# Mutating a nanobody against a response regulator receiver domain

The target was a response regulator receiver domain-containing protein from Daejeonella.

Target sequence: MIPVLCINDNSINLFVQKRLLLQSGITDSVITAADGQEALDYYAKLKKTPGTNYPRLVLLDIHMPKVDGWEFLDKFSELYLPSFDETSVIINSFTVDENEINKAKSYPVIVDFVTSQLTADYFRKLALPGMQDKVV

Starting nanobody, numbered sequentially along the chain: EVQLVESGGGLVQAGGSLRLSCAASGFTVSNSRATWYRQAPGKEREWVAAISSKGNTEYADSVKGRFTISRDNSKNTVYLQMNSLKPEDTAVYYCNVQVYYGPLGYYDYWGQGTQVTVSS

Backbone model:
Amino acid sequence: MIPVLCINDNSINLFVQKRLLLQSGITDSVITAADGQEALDYYAKLKKTPGTNYPRLVLLDIHMPKVDGWEFLDKFSELYLPSFDETSVIINSFTVDENEINKAKSYPVIVDFVTSQLTADYFRKLALPGMQDKVV
Amino acid sequence: EVQLVESGGGLVQAGGSLRLSCAASGFTVSNSRATWYRQAPGKEREWVAAISSKGNTEYADSVKGRFTISRDNSKNTVYLQMNSLKPEDTAVYYCNVQVYYGPLGYYDYWGQGTQVTVSS
Repeated sequence: MIPVLCINDNSINLFVQKRLLLQSGITDSVITAADGQEALDYYAKLKKTPGTNYPRLVLLDIHMPKVDGWEFLDKFSELYLPSFDETSVIINSFTVDENEINKAKSYPVIVDFVTSQLTADYFRKLALPGMQDKVV
Repeated sequence: EVQLVESGGGLVQAGGSLRLSCAASGFTVSNSRATWYRQAPGKEREWVAAISSKGNTEYADSVKGRFTISRDNSKNTVYLQMNSLKPEDTAVYYCNVQVYYGPLGYYDYWGQGTQVTVSS
């Protein structure tokens, strides 16, 4: 089973994201990280065990302590993406900042930037044929 | 219809080489993830090597440096070149191809397997 990684410093947001992913039926394996450093540590461990399933989808919060979403993306793209090159990132942020939206366009790994509450139907659409482009 | 057919297995002496082929029909192997697995009698299926949709390759430690996975899109075929074969490489080898249609959506295709036997 291919896991989904949720990176968010708010435990309530992680709980909601996990419930929505499981409710959608697209995965039964959700991994959580409380900040960008925990997520980087996860990939460091994963790199030591080749052939282990890795998340094809990452739900990423931008504003986190220690290692924020942008620093995570930079380090992930440099250190881990070559080994995990089928990864797609969705940023979920309720703050609408045009500079951040534009910045997200410079990261090929980012497939969507969602400024509203995610839903189980949103995730189901990601698994449908022809849904490789951005949604919503 | 959709098929994956493995070939190239057989009996070979230790130290020898074989090239396994995994030919696809009904879909293209370009922009797919291909993986070779093997299963020896009485053992669980073991991951051996993978090539990503973007061409990145990975190998199990037990085969690293001896095996090479590759993909030829013009022949719609995935290969496993196996050099310096050892008796412990004896197994049925299975080809798996995942064809993506979204970040979380893929079709998962399996071949029937091809036997590799390495004698001492």

Every structure and binding change here was predicted by computer, and none was measured at the bench.

## Asn56 to Trp and Tyr59 to Ile

We began in the binder's CDR2, where Asn56 hydrogen-bonded to the backbone of target Pro82 and Tyr59 made no lasting contact. For this pair, the model expected binding to fall sharply from the starting design, which remained the current lead. No reliable complex emerged. Tryptophan may have been too bulky here, though either mutation could have been responsible.

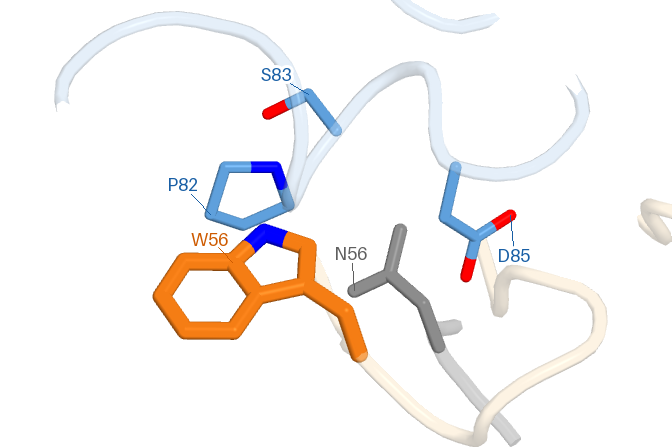
Asn56 to Trp near target Pro82, Ser83 and Asp85, with the old side chain gray, the new one orange and target residues blue. The close-ups each come from a single predicted structure, whose polar contacts are dashed; the text follows the consensus of the predictions, so the two can differ.

## Ser52 to Asn and Tyr101 to Ile

Binder Ser52, in CDR2, hydrogen-bonded to target Asp85, while Tyr101, in CDR3, lay against target Leu128 and Pro129. The thing to know about these mutations is that they greatly weakened the predicted interaction. The binder's placement became uncertain, perhaps because a short hydrogen bond donor and a flat ring were replaced at once.

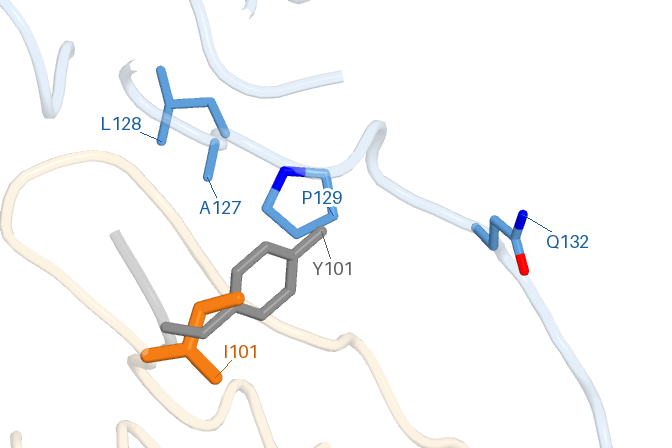
Tyr101 to Ile beside target Leu128 and Pro129.

## Arg33 to Asn and Tyr107 to Trp

Arg33, in the binder's CDR1, formed a salt bridge with target Glu86, despite the like charge of target Arg56 nearby. Binder Tyr107 had no consistent partner. In silico, this design's affinity declined steeply relative to the current lead. It had no dependable binding mode, plausibly because neutral asparagine could not supply the salt bridge.

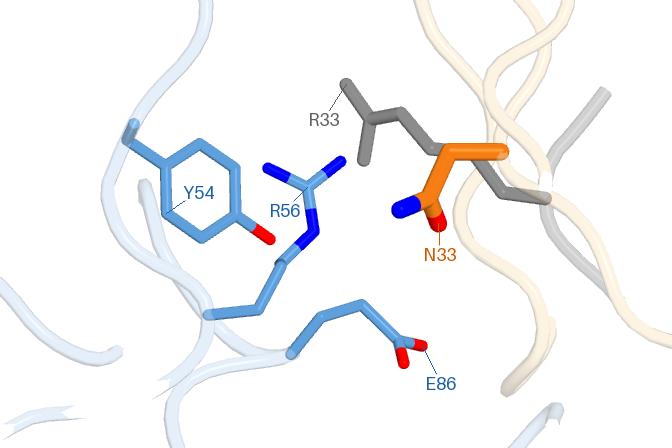
Arg33 to Asn near target Tyr54, Arg56 and Glu86.

## Arg33 to Ser and Glu58 to Lys

The same binder arginine, partner to target Glu86, was changed along with CDR2's Glu58, which only grazed target Pro50. Introduced into the binder, the pair gave a severely compromised predicted affinity. The model could not dock it convincingly. Two designs now pointed toward the salt bridge, although neither isolated it.

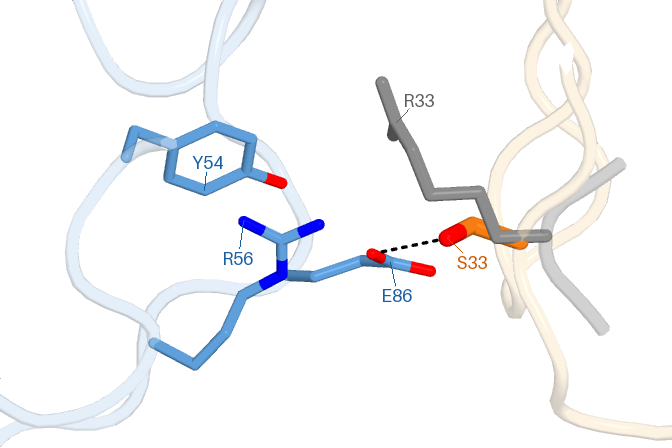
Arg33 to Ser near target Arg56 and Glu86.

## Ser52 to Arg and Leu104 to Ile

Binder Ser52 bonded to target Asp85, and CDR3's Leu104 nestled against target Ile26 and Leu57. Here the model expected binding to drop a long way, and it settled on no clear arrangement. Arginine might have complemented the aspartate but probably needed more room, and isoleucine's earlier branch may have fitted the hydrophobic patch poorly.

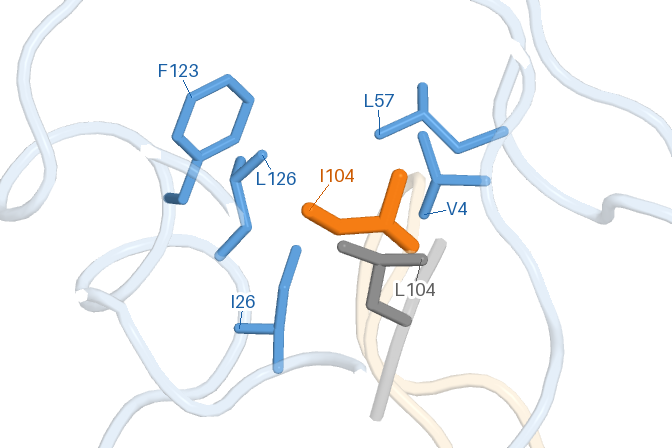
Leu104 to Ile among target Ile26, Leu57 and Leu126.

## Tyr101 to Trp and Gly102 to Ile

In CDR3, Tyr101 rested on target Leu128 and Pro129, and Gly102 brushed target Leu126 and Gln132. The point to remember is that the predicted interaction became much weaker. With no trustworthy structure, we could only suspect that two larger residues crowded the loop or restricted its bending.

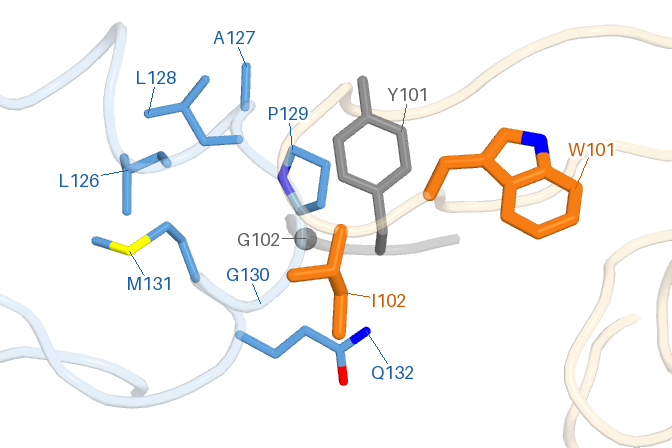
Tyr101 to Trp and Gly102 to Ile, overlaid on the earlier pose, beside target Leu126 through Gln132.

## Tyr101 to Met and Tyr106 to Leu

These two CDR3 rings touched different sites, Tyr101 at target Leu128 and Pro129 and Tyr106 at target Ile2. Computed affinity sank far below that of the current lead, and the docking was unresolved. Both replacements were hydrophobic, so shape may have mattered more than greasiness.

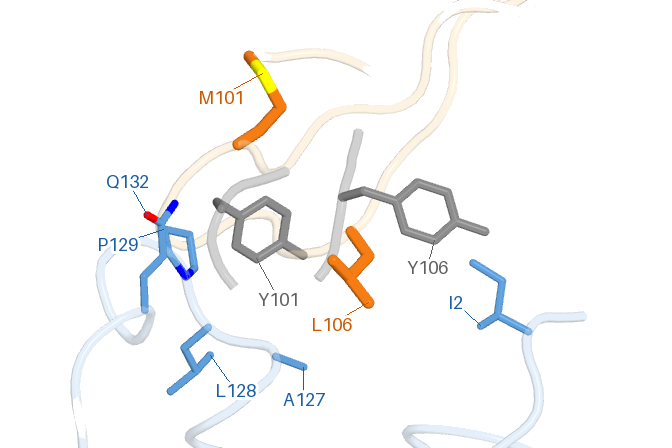
Tyr101 to Met and Tyr106 to Leu, overlaid on the earlier pose, near target Ile2, Leu128 and Pro129.

## Pro103 to Ile and Gly105 to Pro

Also in CDR3, Pro103 skimmed target Arg56, Ser88 and Leu126, and Gly105 skimmed target Ala127. Together, the mutations gave a greatly improved predicted affinity, and this design became the current lead.

The binder shifted. Ile103 met target Val111, Met131 and Gln132 and made a backbone-to-backbone hydrogen bond with target Leu126, while Pro105 settled against target Ile2 and Arg56. Binder Gln98 gained a hydrogen bond to that arginine, binder Leu104 gained contacts with it and Leu126, and binder Tyr106 left Ile2. Replacing proline freed a backbone NH, and replacing glycine probably stiffened the loop, but the credit belonged to the pair.

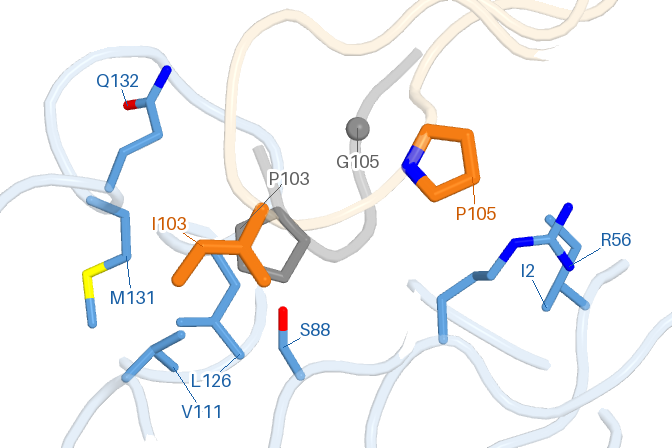
Pro103 to Ile and Gly105 to Pro among target Ile2, Arg56, Val111 and Leu126.

## Ser52 to Lys and Ile103 to Glu

In the new lead, binder Ser52 touched target Asp85 and Glu86, and binder Ile103 made the contacts just described, including target Val111. For these mutations, the model expected a steep fall in binding and offered no credible complex. Lysine may have been too long, and glutamate put a charge where hydrophobic packing had been.

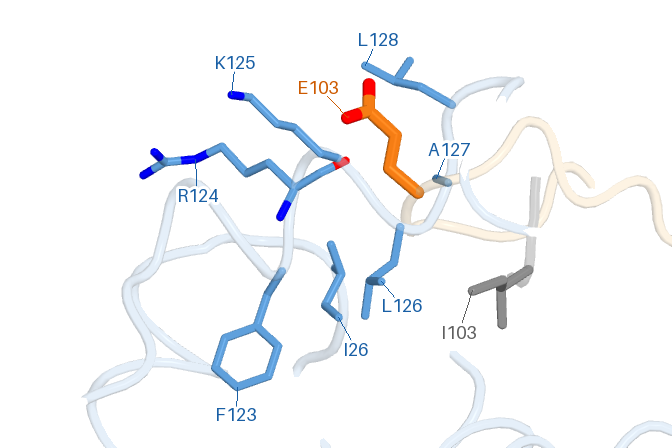
Ile103 to Glu, overlaid on the earlier pose, near target Ile26, Phe123 and Leu126.

## Glu58 to Tyr and Pro105 to Leu

Binder Glu58 now just reached target Ser83, while Pro105 sat on target Ile2 and Arg56. What stood out was a much weaker predicted interaction. The binder moved, and Tyr58 lay on Ser83 and hydrogen-bonded to the backbone of target Pro82. But Leu105 merely grazed target Ala127, and binder Gln98 lost its bond to Arg56. Contacts gained elsewhere apparently could not make up for the loop arrangement that proline had supported.

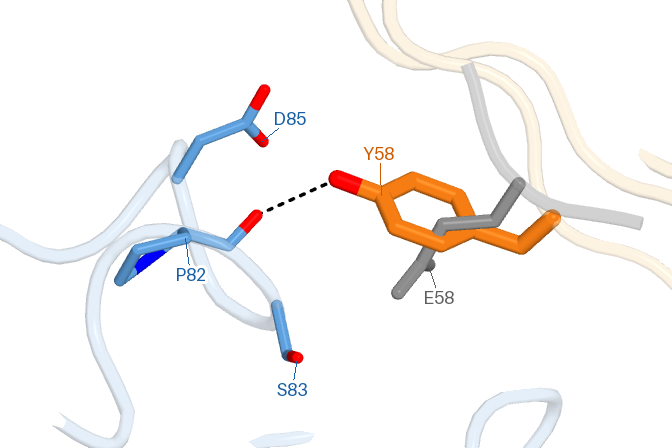
Glu58 to Tyr beside target Pro82, Ser83 and Asp85.

## Ser52 to Lys and Tyr101 to Thr

Binder Ser52 adjoined target Asp85 and Glu86, and binder Tyr101 covered target Pro129. In silico, affinity declined heavily relative to the current lead, with no well-defined placement. Besides the possible crowding from lysine, threonine offered little surface to replace a ring lying on proline.

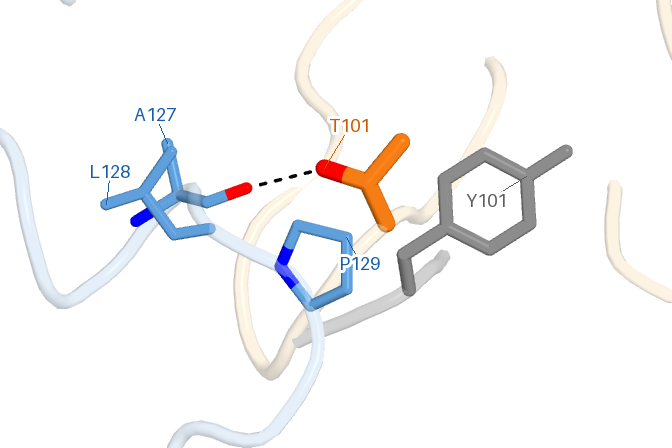
Tyr101 to Thr near target Ala127, Leu128 and Pro129.

## Arg33 to His and Tyr100 to His

Binder Arg33 paired with target Glu86, and CDR3's Tyr100 hydrogen-bonded to both Glu86 and target Arg56. Placed in the binder, the two histidines left predicted affinity badly compromised. His33 still hydrogen-bonded to Glu86 but made no salt bridge, and His100 scarcely reached either partner. Shorter, largely neutral side chains seemed unable to sustain this polar network.

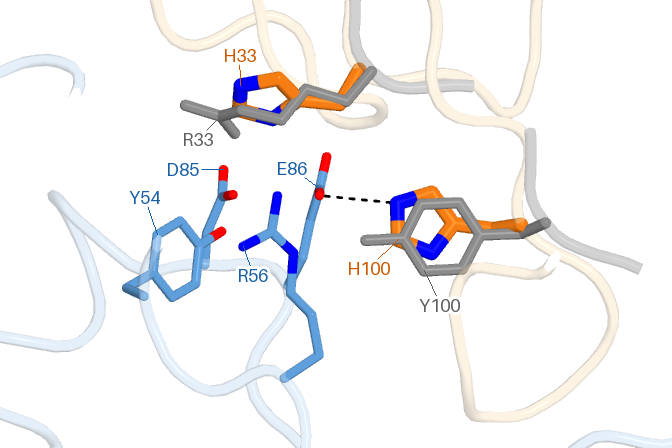
Arg33 to His and Tyr100 to His facing target Arg56 and Glu86.

## Ser52 to Lys and Tyr106 to Phe

Binder Ser52, next to target Asp85 and Glu86, was changed with Tyr106, which now leaned on target Ala127. The model expected binding to fall substantially and could not position the nanobody with confidence. Since phenylalanine removed only a hydroxyl, lysine was the likelier cause.

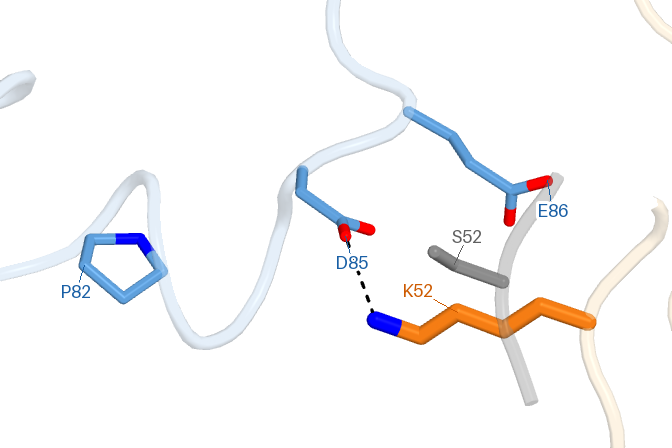
Ser52 to Lys near target Pro82, Asp85 and Glu86.

## Lys54 to Ser and Tyr101 to Met

Lys54, in CDR2, lay along target Asp85 and hydrogen-bonded to its backbone, while binder Tyr101 touched target Pro129. The main finding was that the predicted interaction weakened drastically. The complex was left undetermined. Serine probably lacked lysine's reach, though losing the ring could also have explained it.

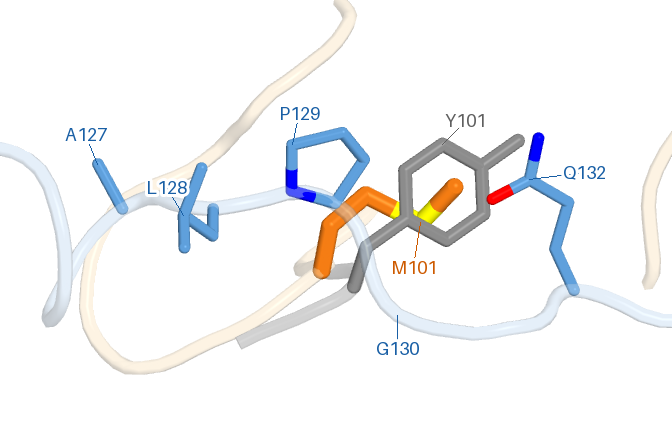
Tyr101 to Met beside target Leu128, Pro129 and Gly130.

## Asn56 to Ile and Tyr106 to Val

In the current lead, binder Asn56 hydrogen-bonded to target Asp85, and binder Tyr106 contacted target Ala127. In silico, this design's affinity was on par with the lead, so the mutations were not kept. Ile56 still touched Asp85, Val106 hardly met Ala127, and binder Arg33 gained a salt bridge to Asp85. Neither original side chain looked essential, although the new bridge may have offset some loss.

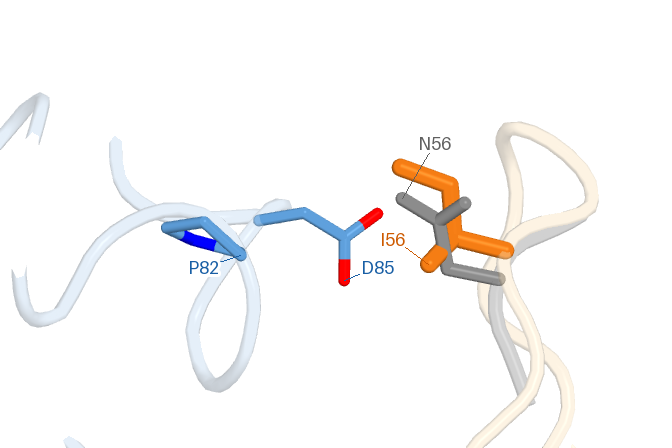
Asn56 to Ile near target Pro82 and Asp85.

## Glu58 to Leu and Gln98 to Glu

Binder Glu58 made only glancing contact with target Ser83, and Gln98, in CDR3, hydrogen-bonded to target Arg56. Introduced together, these mutations gave an improved predicted affinity, making this design the current lead.

Leu58 fitted against target Pro50 and Ser83, and Glu98 formed a salt bridge with Arg56. Framework Trp47 gained contacts with target Thr49 and Thr52, and binder Leu104 with target Ile2, although binder Tyr100 lost its hydrogen bond to target Glu86. Added packing and charge pairing could both have helped.

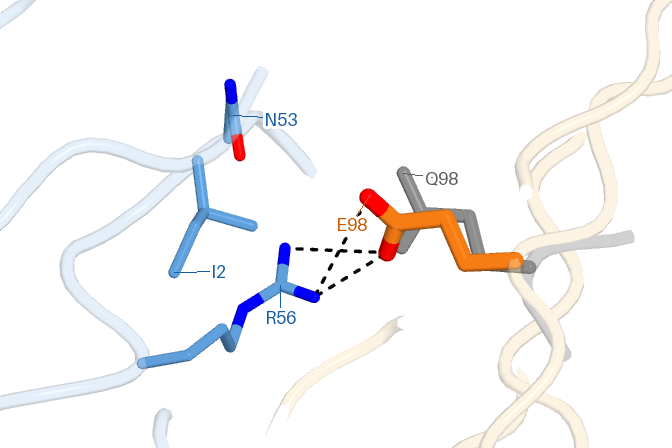
Gln98 to Glu near target Ile2, Asn53 and Arg56.

## Glu98 to Leu and Leu104 to Gly

Binder Glu98 held the salt bridge to target Arg56. Binder Leu104 touched target Ile2, Arg56, Leu57, Leu126 and Ala127, with a backbone hydrogen bond to Leu126. For this pair, the model expected binding to plunge, and no believable pose remained. Removing both a charge pair and a hydrophobic anchor was the probable reason.

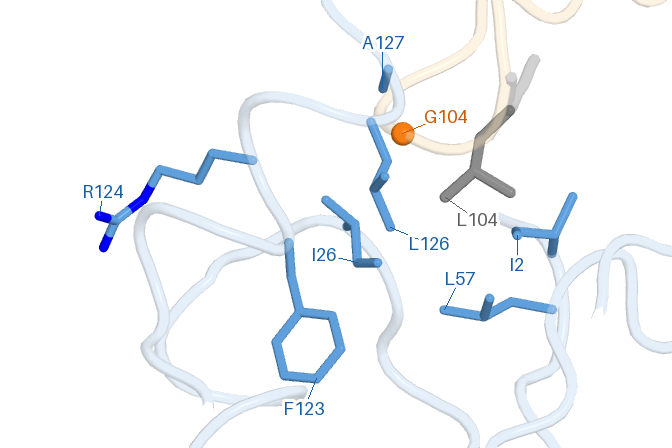
Leu104 to Gly, overlaid on the earlier pose, among target Ile2, Leu57 and Leu126.

## Ser52 to Gln and Tyr101 to His

Binder Ser52 hydrogen-bonded to target Asp85, and binder Tyr101 lay on target Pro129. The thing to know here is that the predicted interaction was far weaker. His101 still touched Pro129, whereas Gln52 contacted Asp85 without a hydrogen bond, and binder Lys54 lost its bond to that residue's backbone. The longer glutamine may have disturbed CDR2's fit.

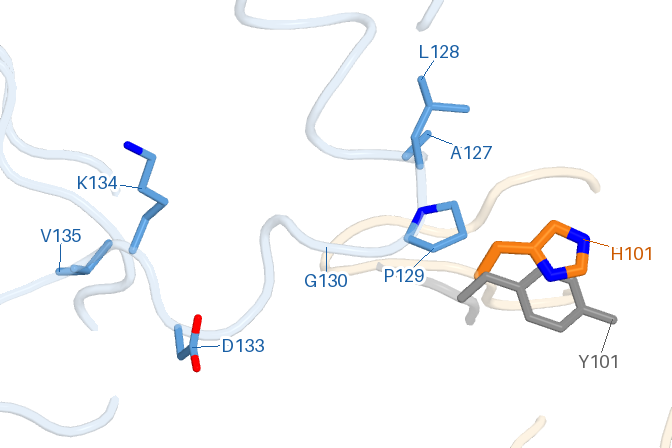
Tyr101 to His beside target Leu128, Pro129 and Gly130.

## What the predictions favored

The best design carried Glu58 to Leu, Gln98 to Glu, Pro103 to Ile and Gly105 to Pro. It was predicted to bind far better than the starting nanobody, with moderate confidence in the interface.

Final sequence: EVQLVESGGGLVQAGGSLRLSCAASGFTVSNSRATWYRQAPGKEREWVAAISSKGNTLYADSVKGRFTISRDNSKNTVYLQMNSLKPEDTAVYYCNVEVYYGILPYYDYWGQGTQVTVSS

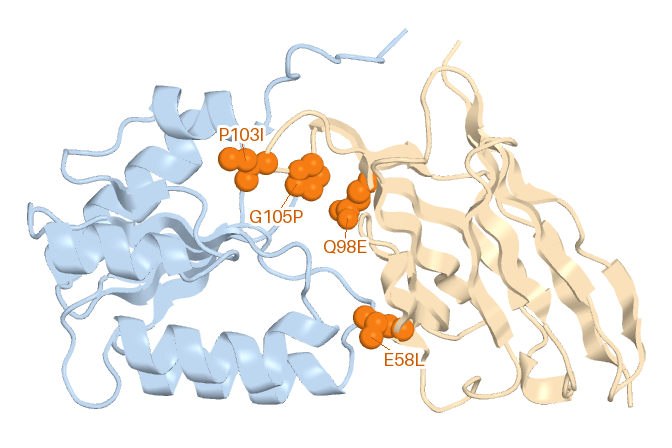
The final complex, with the target pale blue, the binder pale orange and the mutated side chains as orange spheres.

At target Asp85 and Glu86, the predictions favored a positive arginine at binder position 33 and hydrogen bonding from Ser52, Ser53, Lys54 and Asn56, the last apparently replaceable. Target Arg56 suited an acidic residue at binder position 98 and tyrosine's reach at 100.

Elsewhere they favored hydrophobic fit. Binder Trp47 and Leu58 met the loop around target Pro50, and binder Tyr101 covered target Pro129. Binder Ile103 and Leu104, followed by a rigid Pro105, engaged target Ile2, Leu57, Val111 and Leu126, with backbone hydrogen bonds to Leu126.

Because mutations always came in pairs, the warnings remained inferences. The predictions argued against enlarging binder Ser52, replacing Arg33 or Tyr101, or giving up the hydrophobic side chains and proline at positions 103 to 105.